Scientist: The target is an acyl carrier protein from Streptomycetaceae: MVDTTDILNTVVAIVEEVLGVAPAEVSAETSFTDDLDVDSLAMVEITVAVEDRFELTIPDDRTAGLRTVGDVVDYLADHRRP

The starting binder is a nanobody, numbered sequentially rather than by an antibody scheme: QVQLQESGGGLVQAGGSLRLSCAASGRTDNMRVMAWFRQTPGKEREFVAAIRASSNFTLYADSVKGRLTISRGNAKNTVSLQMNVLKPDDTAVYYCAARAYQPRKYVYYWGQGTQVTVSS

Here is the predicted structure of the unmutated complex.
Amino acid sequence: MVDTTDILNTVVAIVEEVLGVAPAEVSAETSFTDDLDVDSLAMVEITVAVEDRFELTIPDDRTAGLRTVGDVVDYLADHRRP
Amino acid sequence: QVQLQESGGGLVQAGGSLRLSCAASGRTDNMRVMAWFRQTPGKEREFVAAIRASSNFTLYADSVKGRLTISRGNAKNTVSLQMNVLKPDDTAVYYCAARAYQPRKYVYYWGQGTQVTVSS
Repeated sequence: MVDTTDILNTVVAIVEEVLGVAPAEVSAETSFTDDLDVDSLAMVEITVAVEDRFELTIPDDRTAGLRTVGDVVDYLADHRRP
Repeated sequence: QVQLQESGGGLVQAGGSLRLSCAASGRTDNMRVMAWFRQTPGKEREFVAAIRASSNFTLYADSVKGRLTISRGNAKNTVSLQMNVLKPDDTAVYYCAARAYQPRKYVYYWGQGTQVTVSS
């Protein structure tokens, strides 16, 4: 159960590294397009940063389904498990 | 550090084609995205196209879809921009860019640019 909190904190840190948005402004409910005005290039950049940090690959066709920070966290929780 | 060198720019008539190339050297193992931008005098750099380093996933600005194609080049750590049906409005300095990971931060590296001039 602890892994989901660590995943969220790590994803929030990635968003700060890529977009420059303060962690206090980002939560699991935060939408990349609606709340952070992320364009397609920025979304690819977040995706590759997530892949790099969690040492996994997100299929290019799955990226469109990752609308919120929480969607990313849920994907990682389901796919990071050994 | 990553160094980027563009080539292939020049003068072409409207309706013509050019192929730009960009080669990356230095610490290329942390590169994640390569992209092309362009700039006309007095304006900000405009996104043109991007490709992920680890896949064939590509993005394009709406203004260039169907005419410009980004792809991996023949040599390792290169990308190309095939430019077809060129218009005078495509006249600009074209920059290669790379997004690379450094500790706690992602950074862009930029080439020097290559001039593309499309005559009417």

What is the site like?

Colleague: Mostly helical, with the target's hydrophobic L41, V44, V48 and A49 lying among acidic E17, E45, E51, D52 and D60. The starting nanobody has no reliable pose on it. All structures and binding changes here are computed, with no measurement to confirm them.

Scientist: Each round mutates the parent, the best nanobody so far. Is R32D+Y101F, in CDR1 and CDR3, predicted to bind weaker or stronger?

Colleague: Weaker, the prediction says. Neither version docks convincingly, so contacts can't explain it, though swapping a positive charge for a negative one may suit this acidic target poorly.

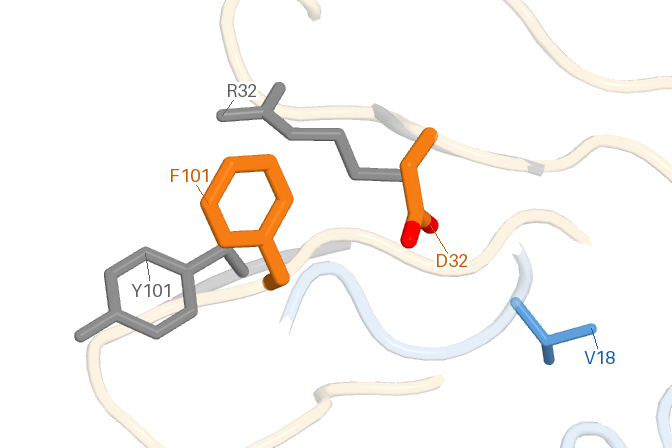
R32D+Y101F near target V18, the old binder laid onto the new pose, with old side chains gray, new ones orange and target residues blue. Each close-up shows one of several predicted models, with close polar atoms joined by dashes; only those that persist from model to model count as bonds in the text.

Scientist: Is V33T+Y108F, also in CDR1 and CDR3, expected to improve binding?

Colleague: No, it's a predicted regression. One position gains a hydroxyl and the other loses one, but without a dependable pose the cause is unclear.

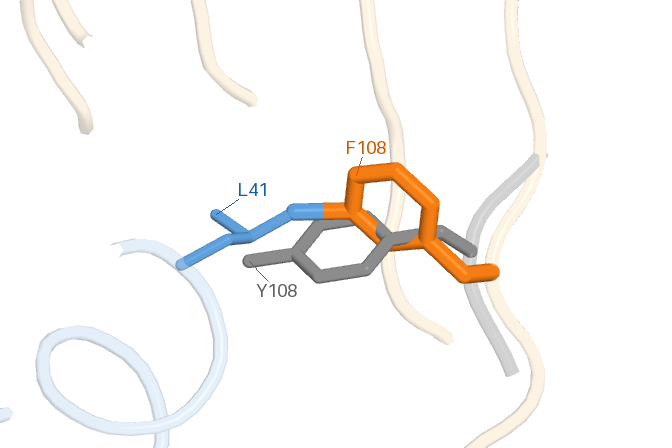
Y108F near target L41, the old binder laid onto the new pose.

Scientist: What is Y101F alone likely to do?

Colleague: Likely nothing, and the pose remains uncertain. That points to R32D, alone or in combination, as the earlier liability.

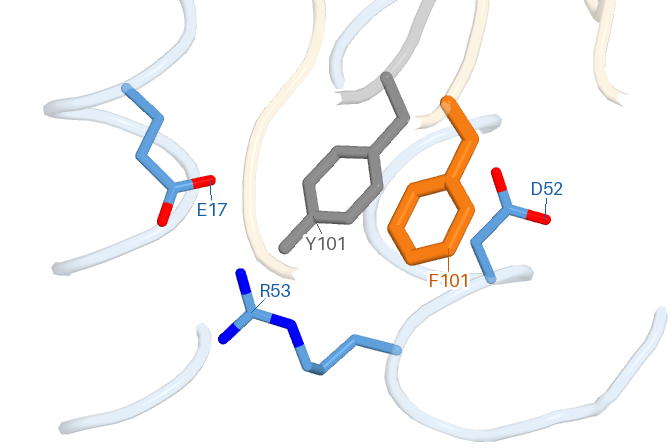
Y101F with target E17, D52 and R53.

Scientist: How would you classify R52M, in CDR2?

Colleague: Affinity-reducing, as modelled. Methionine keeps a long side chain but drops the charge. That may matter, though there are still no trustworthy contacts to inspect.

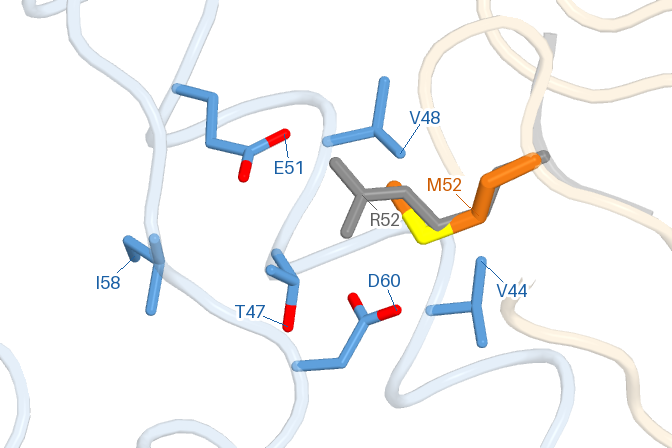
R52M with target V44, V48, E51 and D60.

Scientist: R32H+R99G+Y101T+Y108F, in CDR1 and CDR3: keep or toss?

Colleague: Either, as predicted binding is about the same. The pose stays unresolved and individual effects could cancel. The starting design remains the parent.

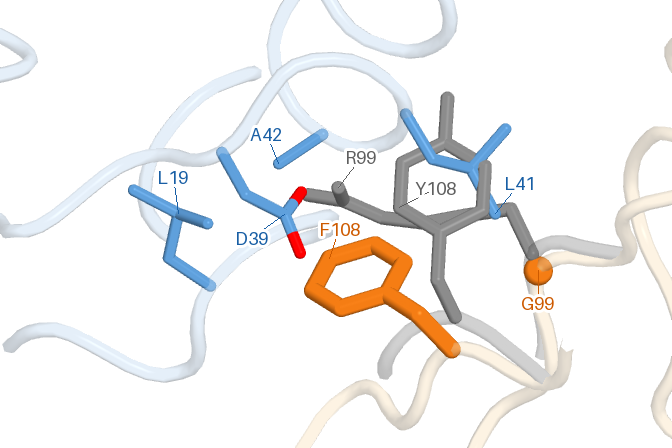
Y108F and R99G near target L19, D39, L41 and A42, the old binder laid onto the new pose.

Scientist: Would R52K+Y101I be expected to bind weaker or stronger?

Colleague: Stronger, the model predicts, and it becomes the parent. A credible pose now emerges. The binder's K52 lies against target V44 and V48 and forms salt bridges with E51 and D60, while its I101 rests on target D52. Lysine seems well suited, offering a hydrocarbon stem for the valines and a compact charged tip for the acids. The mutations arrive together, though, so neither gets sole credit.

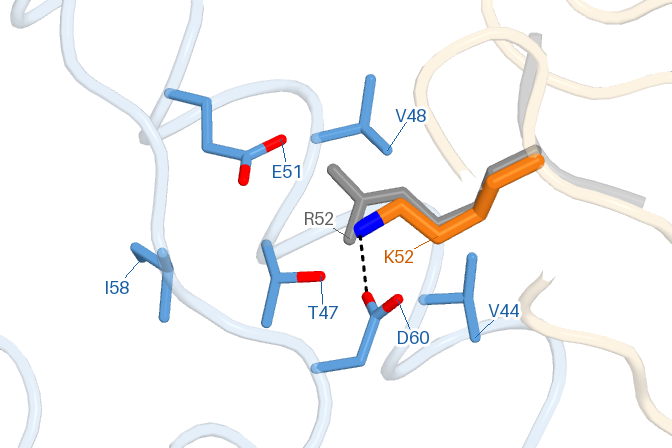
R52K with target V44, V48, E51 and D60.

Scientist: Is S55T, in CDR2, an improvement?

Colleague: No, predicted binding is neither better nor worse. Both side chains carry a hydroxyl, and both hydrogen-bond to target D60. Serine stays.

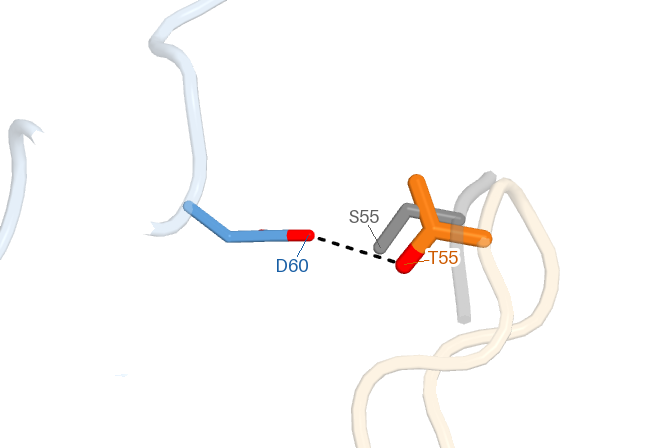
S55T with target D60.

Scientist: What is K52F+R104K, in CDR2 and CDR3, likely to do?

Colleague: It's predicted to diminish binding sharply, and the pose becomes unreliable. The binder's R104 only grazes target E17, whereas phenylalanine cannot replace K52's salt bridges. I suspect the lost lysine, although it isn't tested alone.

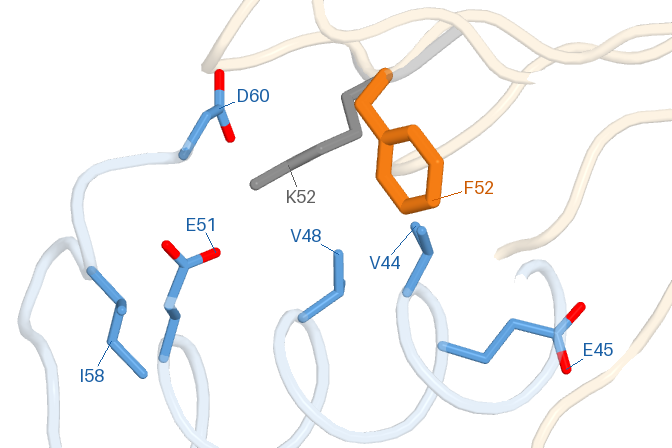
K52F with target V44, V48, E51 and D60, the variant laid onto the earlier design's pose.

Scientist: How would you classify Y108H?

Colleague: Neutral, by prediction. The tyrosine's hydrogen bond to target E45 disappears and histidine finds no lasting contact, while the binder's V33 picks up packing against target V48, perhaps compensating. The parent is unchanged.

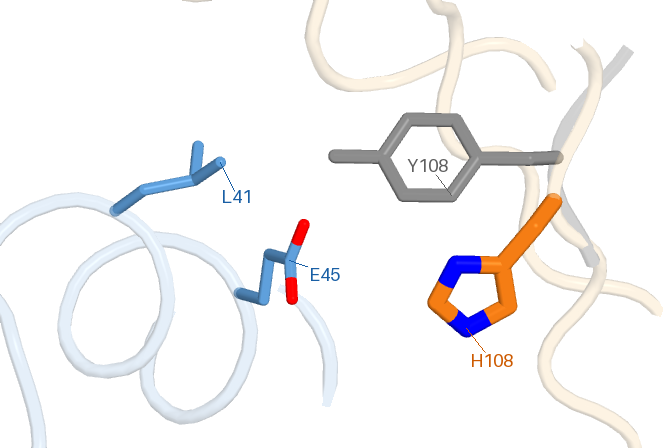
Y108H with target L41 and E45.

Scientist: K52H+I101N+Y106R+Y108R, in CDR2 and CDR3: keep or toss?

Colleague: Toss; modelled binding is far worse, with no settled pose. Besides K52 and I101, this replaces the binder's Y106, which touches target V18 and A49 and hydrogen-bonds to A49's backbone, and Y108, which bonds to E45. The blame can't be divided, but adding arginines is evidently no sure remedy on an acidic surface.

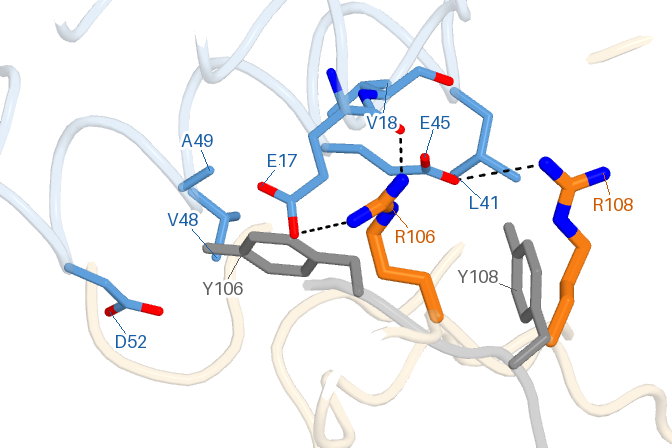
Y106R and Y108R with target E17, V18, E45, A49 and D52.

Scientist: Is R99Y, in CDR3, predicted to bind weaker or stronger?

Colleague: Much stronger, as computed, making it the new parent. The arginine packs against target E45 and forms a salt bridge with it. Tyrosine gives up that bridge but covers both E45 and V48. I infer that a broad ring against this helix is worth more than an exposed charge pair, which must compete with water.

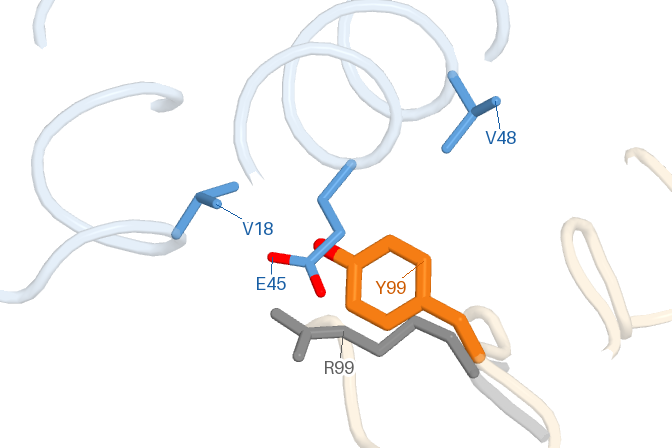
R99Y with target V18, E45 and V48.

Scientist: Is R32K+F57R+K105Y+Y106V, spanning all three CDRs, expected to improve binding?

Colleague: No, it's computed to be about level, so none carries forward. The binder's K32 retains the salt bridge to target D52, R57 adds one to D60, and Y105 only brushes E17 and R53. V106 trades tyrosine's contacts with target A49 and D52 for packing on E17 and V18 and a backbone hydrogen bond to E17. Gains and losses may balance.

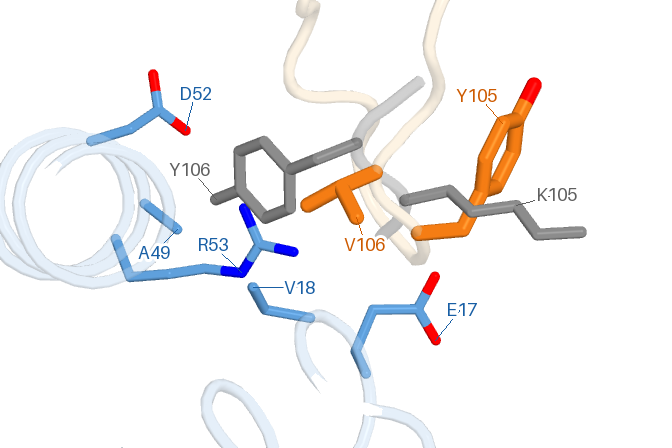
Y106V and K105Y with target E17, V18, A49, D52 and R53.

Scientist: What is K52N+I101H+R104K+Y108H likely to do?

Colleague: It's expected to weaken binding greatly, and the pose is lost. Asparagine is too short and uncharged to mimic K52 between target E51 and D60. The binder's I101 and Y108 also contact the target, so the cause isn't isolated, but every variant that gives up K52 fares badly.

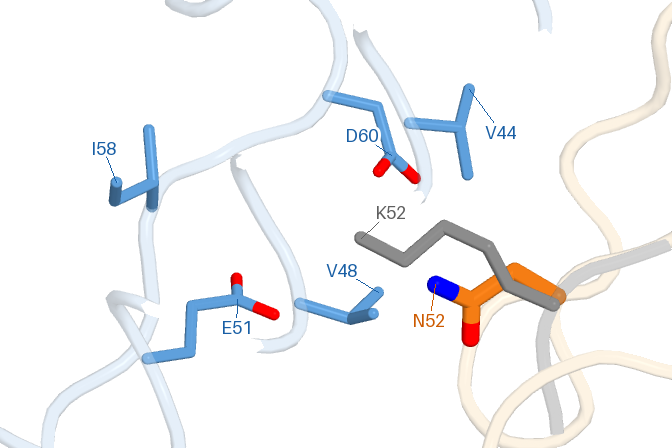
K52N with target V44, V48, E51 and D60, the variant laid onto the earlier design's pose.

Scientist: How would you classify V33H+R104Q, in CDR1 and CDR3?

Colleague: Affinity-reducing, in the model. The binder's V33 sits against target V48, but histidine meets L41 instead. Its Y99 also loses V48, though Y106 gains that contact. Position 104 just skims target E17 either way, so the bulkier, more polar histidine is the likelier cause.

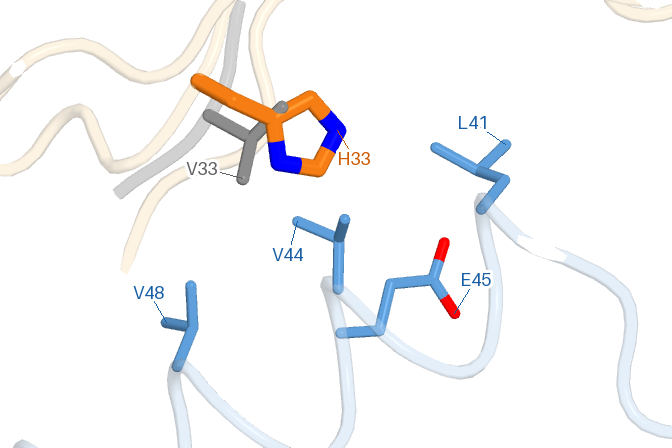
V33H with target L41, V44, E45 and V48.

Scientist: F57G+L59G, both in CDR2: keep or toss?

Colleague: Either; predicted binding is essentially unaffected, so the parent stands. The binder loses F57's packing on target D60 and L59's on S40 and L41. However, the backbones of its G57 and Y60 hydrogen-bond to target D60 and S40 respectively, while V33 and K52 gain packing on the target's valines. Those contacts may offset the missing side chains.

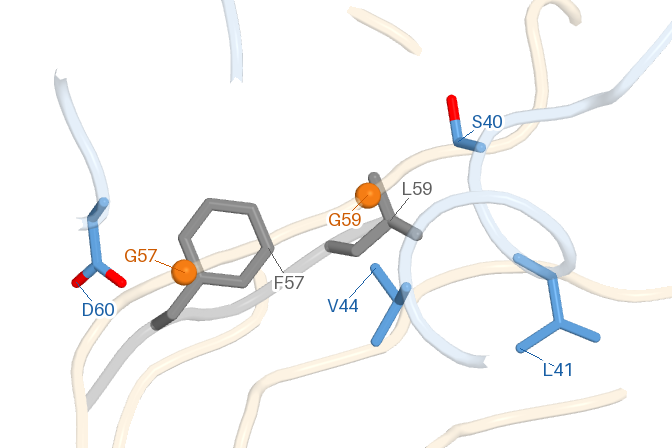
L59G and F57G with target S40, L41, V44 and D60.

Scientist: Would S55T+P103G+K105Y+Y106L, in CDR2 and CDR3, be expected to bind weaker or stronger?

Colleague: Stronger, by prediction, and all four carry forward. The binder's Y105 packs against target E17, which lysine hardly reaches. L106 keeps the packing on target A49 but gives up tyrosine's hydrogen bonds to A49 and D52. T55 still bonds to target D60, and position 103 has no stable contact before or after. Glycine might let the loop settle differently, but no single mutation can be credited.

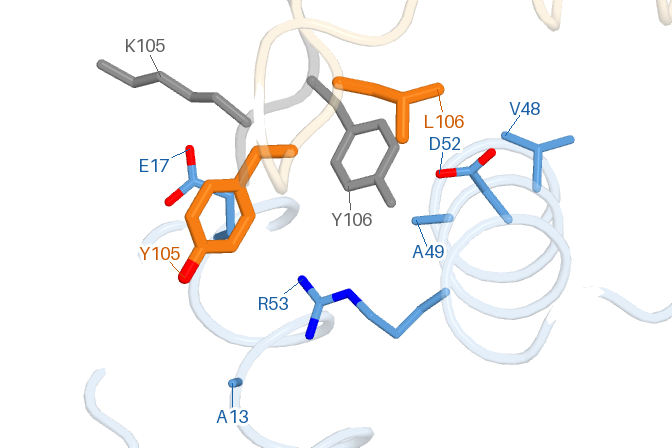
Y106L and K105Y with target A13, E17, A49, D52 and R53.

Scientist: Is R32K by itself an improvement?

Colleague: No, expected binding is about equal. Lysine still lies against target V48 but here lacks arginine's salt bridge to D52, suggesting that the bridge is dispensable. Arginine stays.

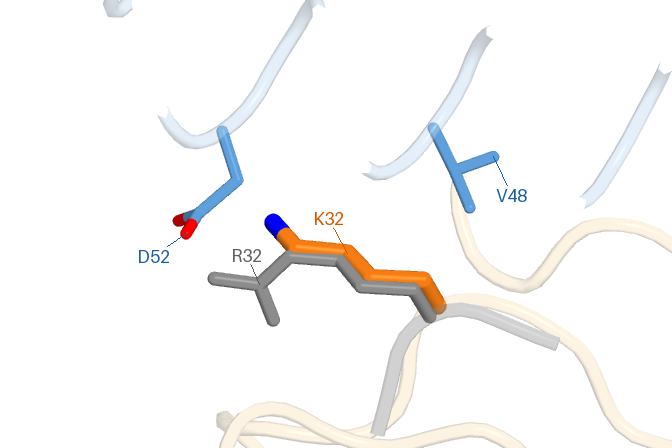
R32K with target V48 and D52.

Scientist: What is Y108D likely to do?

Colleague: It's predicted to diminish binding. Tyrosine packs against target E45 and hydrogen-bonds to it, while aspartate holds no contact. The binder's Y99 also loses target V48, and L106 shifts from A49 to E45 and V48. Since histidine is tolerated here in an earlier parent, repulsion from E45 may matter more than the lost bond.

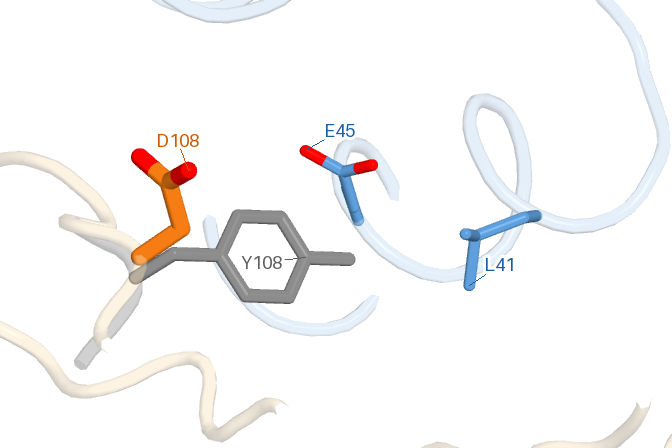
Y108D with target L41 and E45.

Scientist: How would you classify Y99F?

Colleague: Affinity-reducing, as computed. Phenylalanine still covers target E45 and V48, but the binder's Y105 loses target E17 while I101 gains A49. The hydroxyl may help position CDR3, though the contacts don't show how.

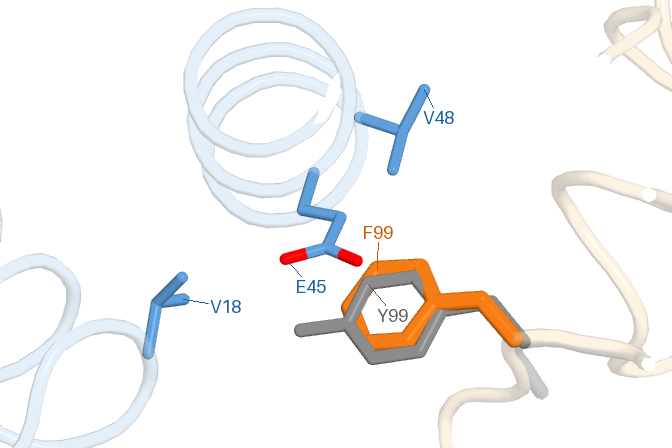
Y99F with target V18, E45 and V48.

Scientist: Which design comes out best overall?

Colleague: The one carrying R52K+S55T+R99Y+Y101I+P103G+K105Y+Y106L: QVQLQESGGGLVQAGGSLRLSCAASGRTDNMRVMAWFRQTPGKEREFVAAIKASTNFTLYADSVKGRLTISRGNAKNTVSLQMNVLKPDDTAVYYCAAYAIQGRYLVYYWGQGTQVTVSS

It is predicted to bind far better than the start, with moderate confidence in the interface.

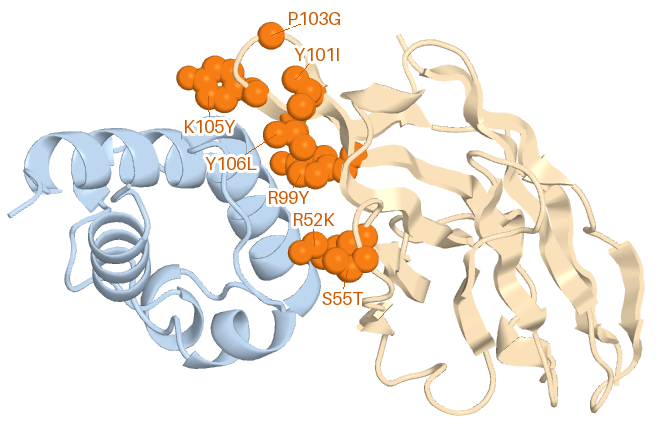
The final complex, with the target pale blue, the binder pale orange and side chains that differ from the start as orange spheres.

Scientist: So what does this target want from a binder?

Colleague: The predictions favor hydrophobic cover over its exposed helices, with well-placed charge alongside. The clearest preferences are lysine at binder position 52, bridging target E51 and D60, and tyrosine at 99, across E45 and V48. A small hydrophobic residue at 33 seems to suit target V48, while framework F37 and F47 cover L41. In CDR3, I101, Y105, L106 and Y108 meet target D52, E17, A49 and E45 respectively, though their individual worth is less certain. The binder's position 32 accepts arginine or lysine, 55 accepts serine or threonine, and 57 and 59 are forgiving.

The predictions argue against replacing K52, removing Y99's hydroxyl or introducing aspartate at 108, and more tentatively against aspartate at 32 or histidine at 33. Even on this acidic target, they favor side chains that fit over simply adding salt bridges.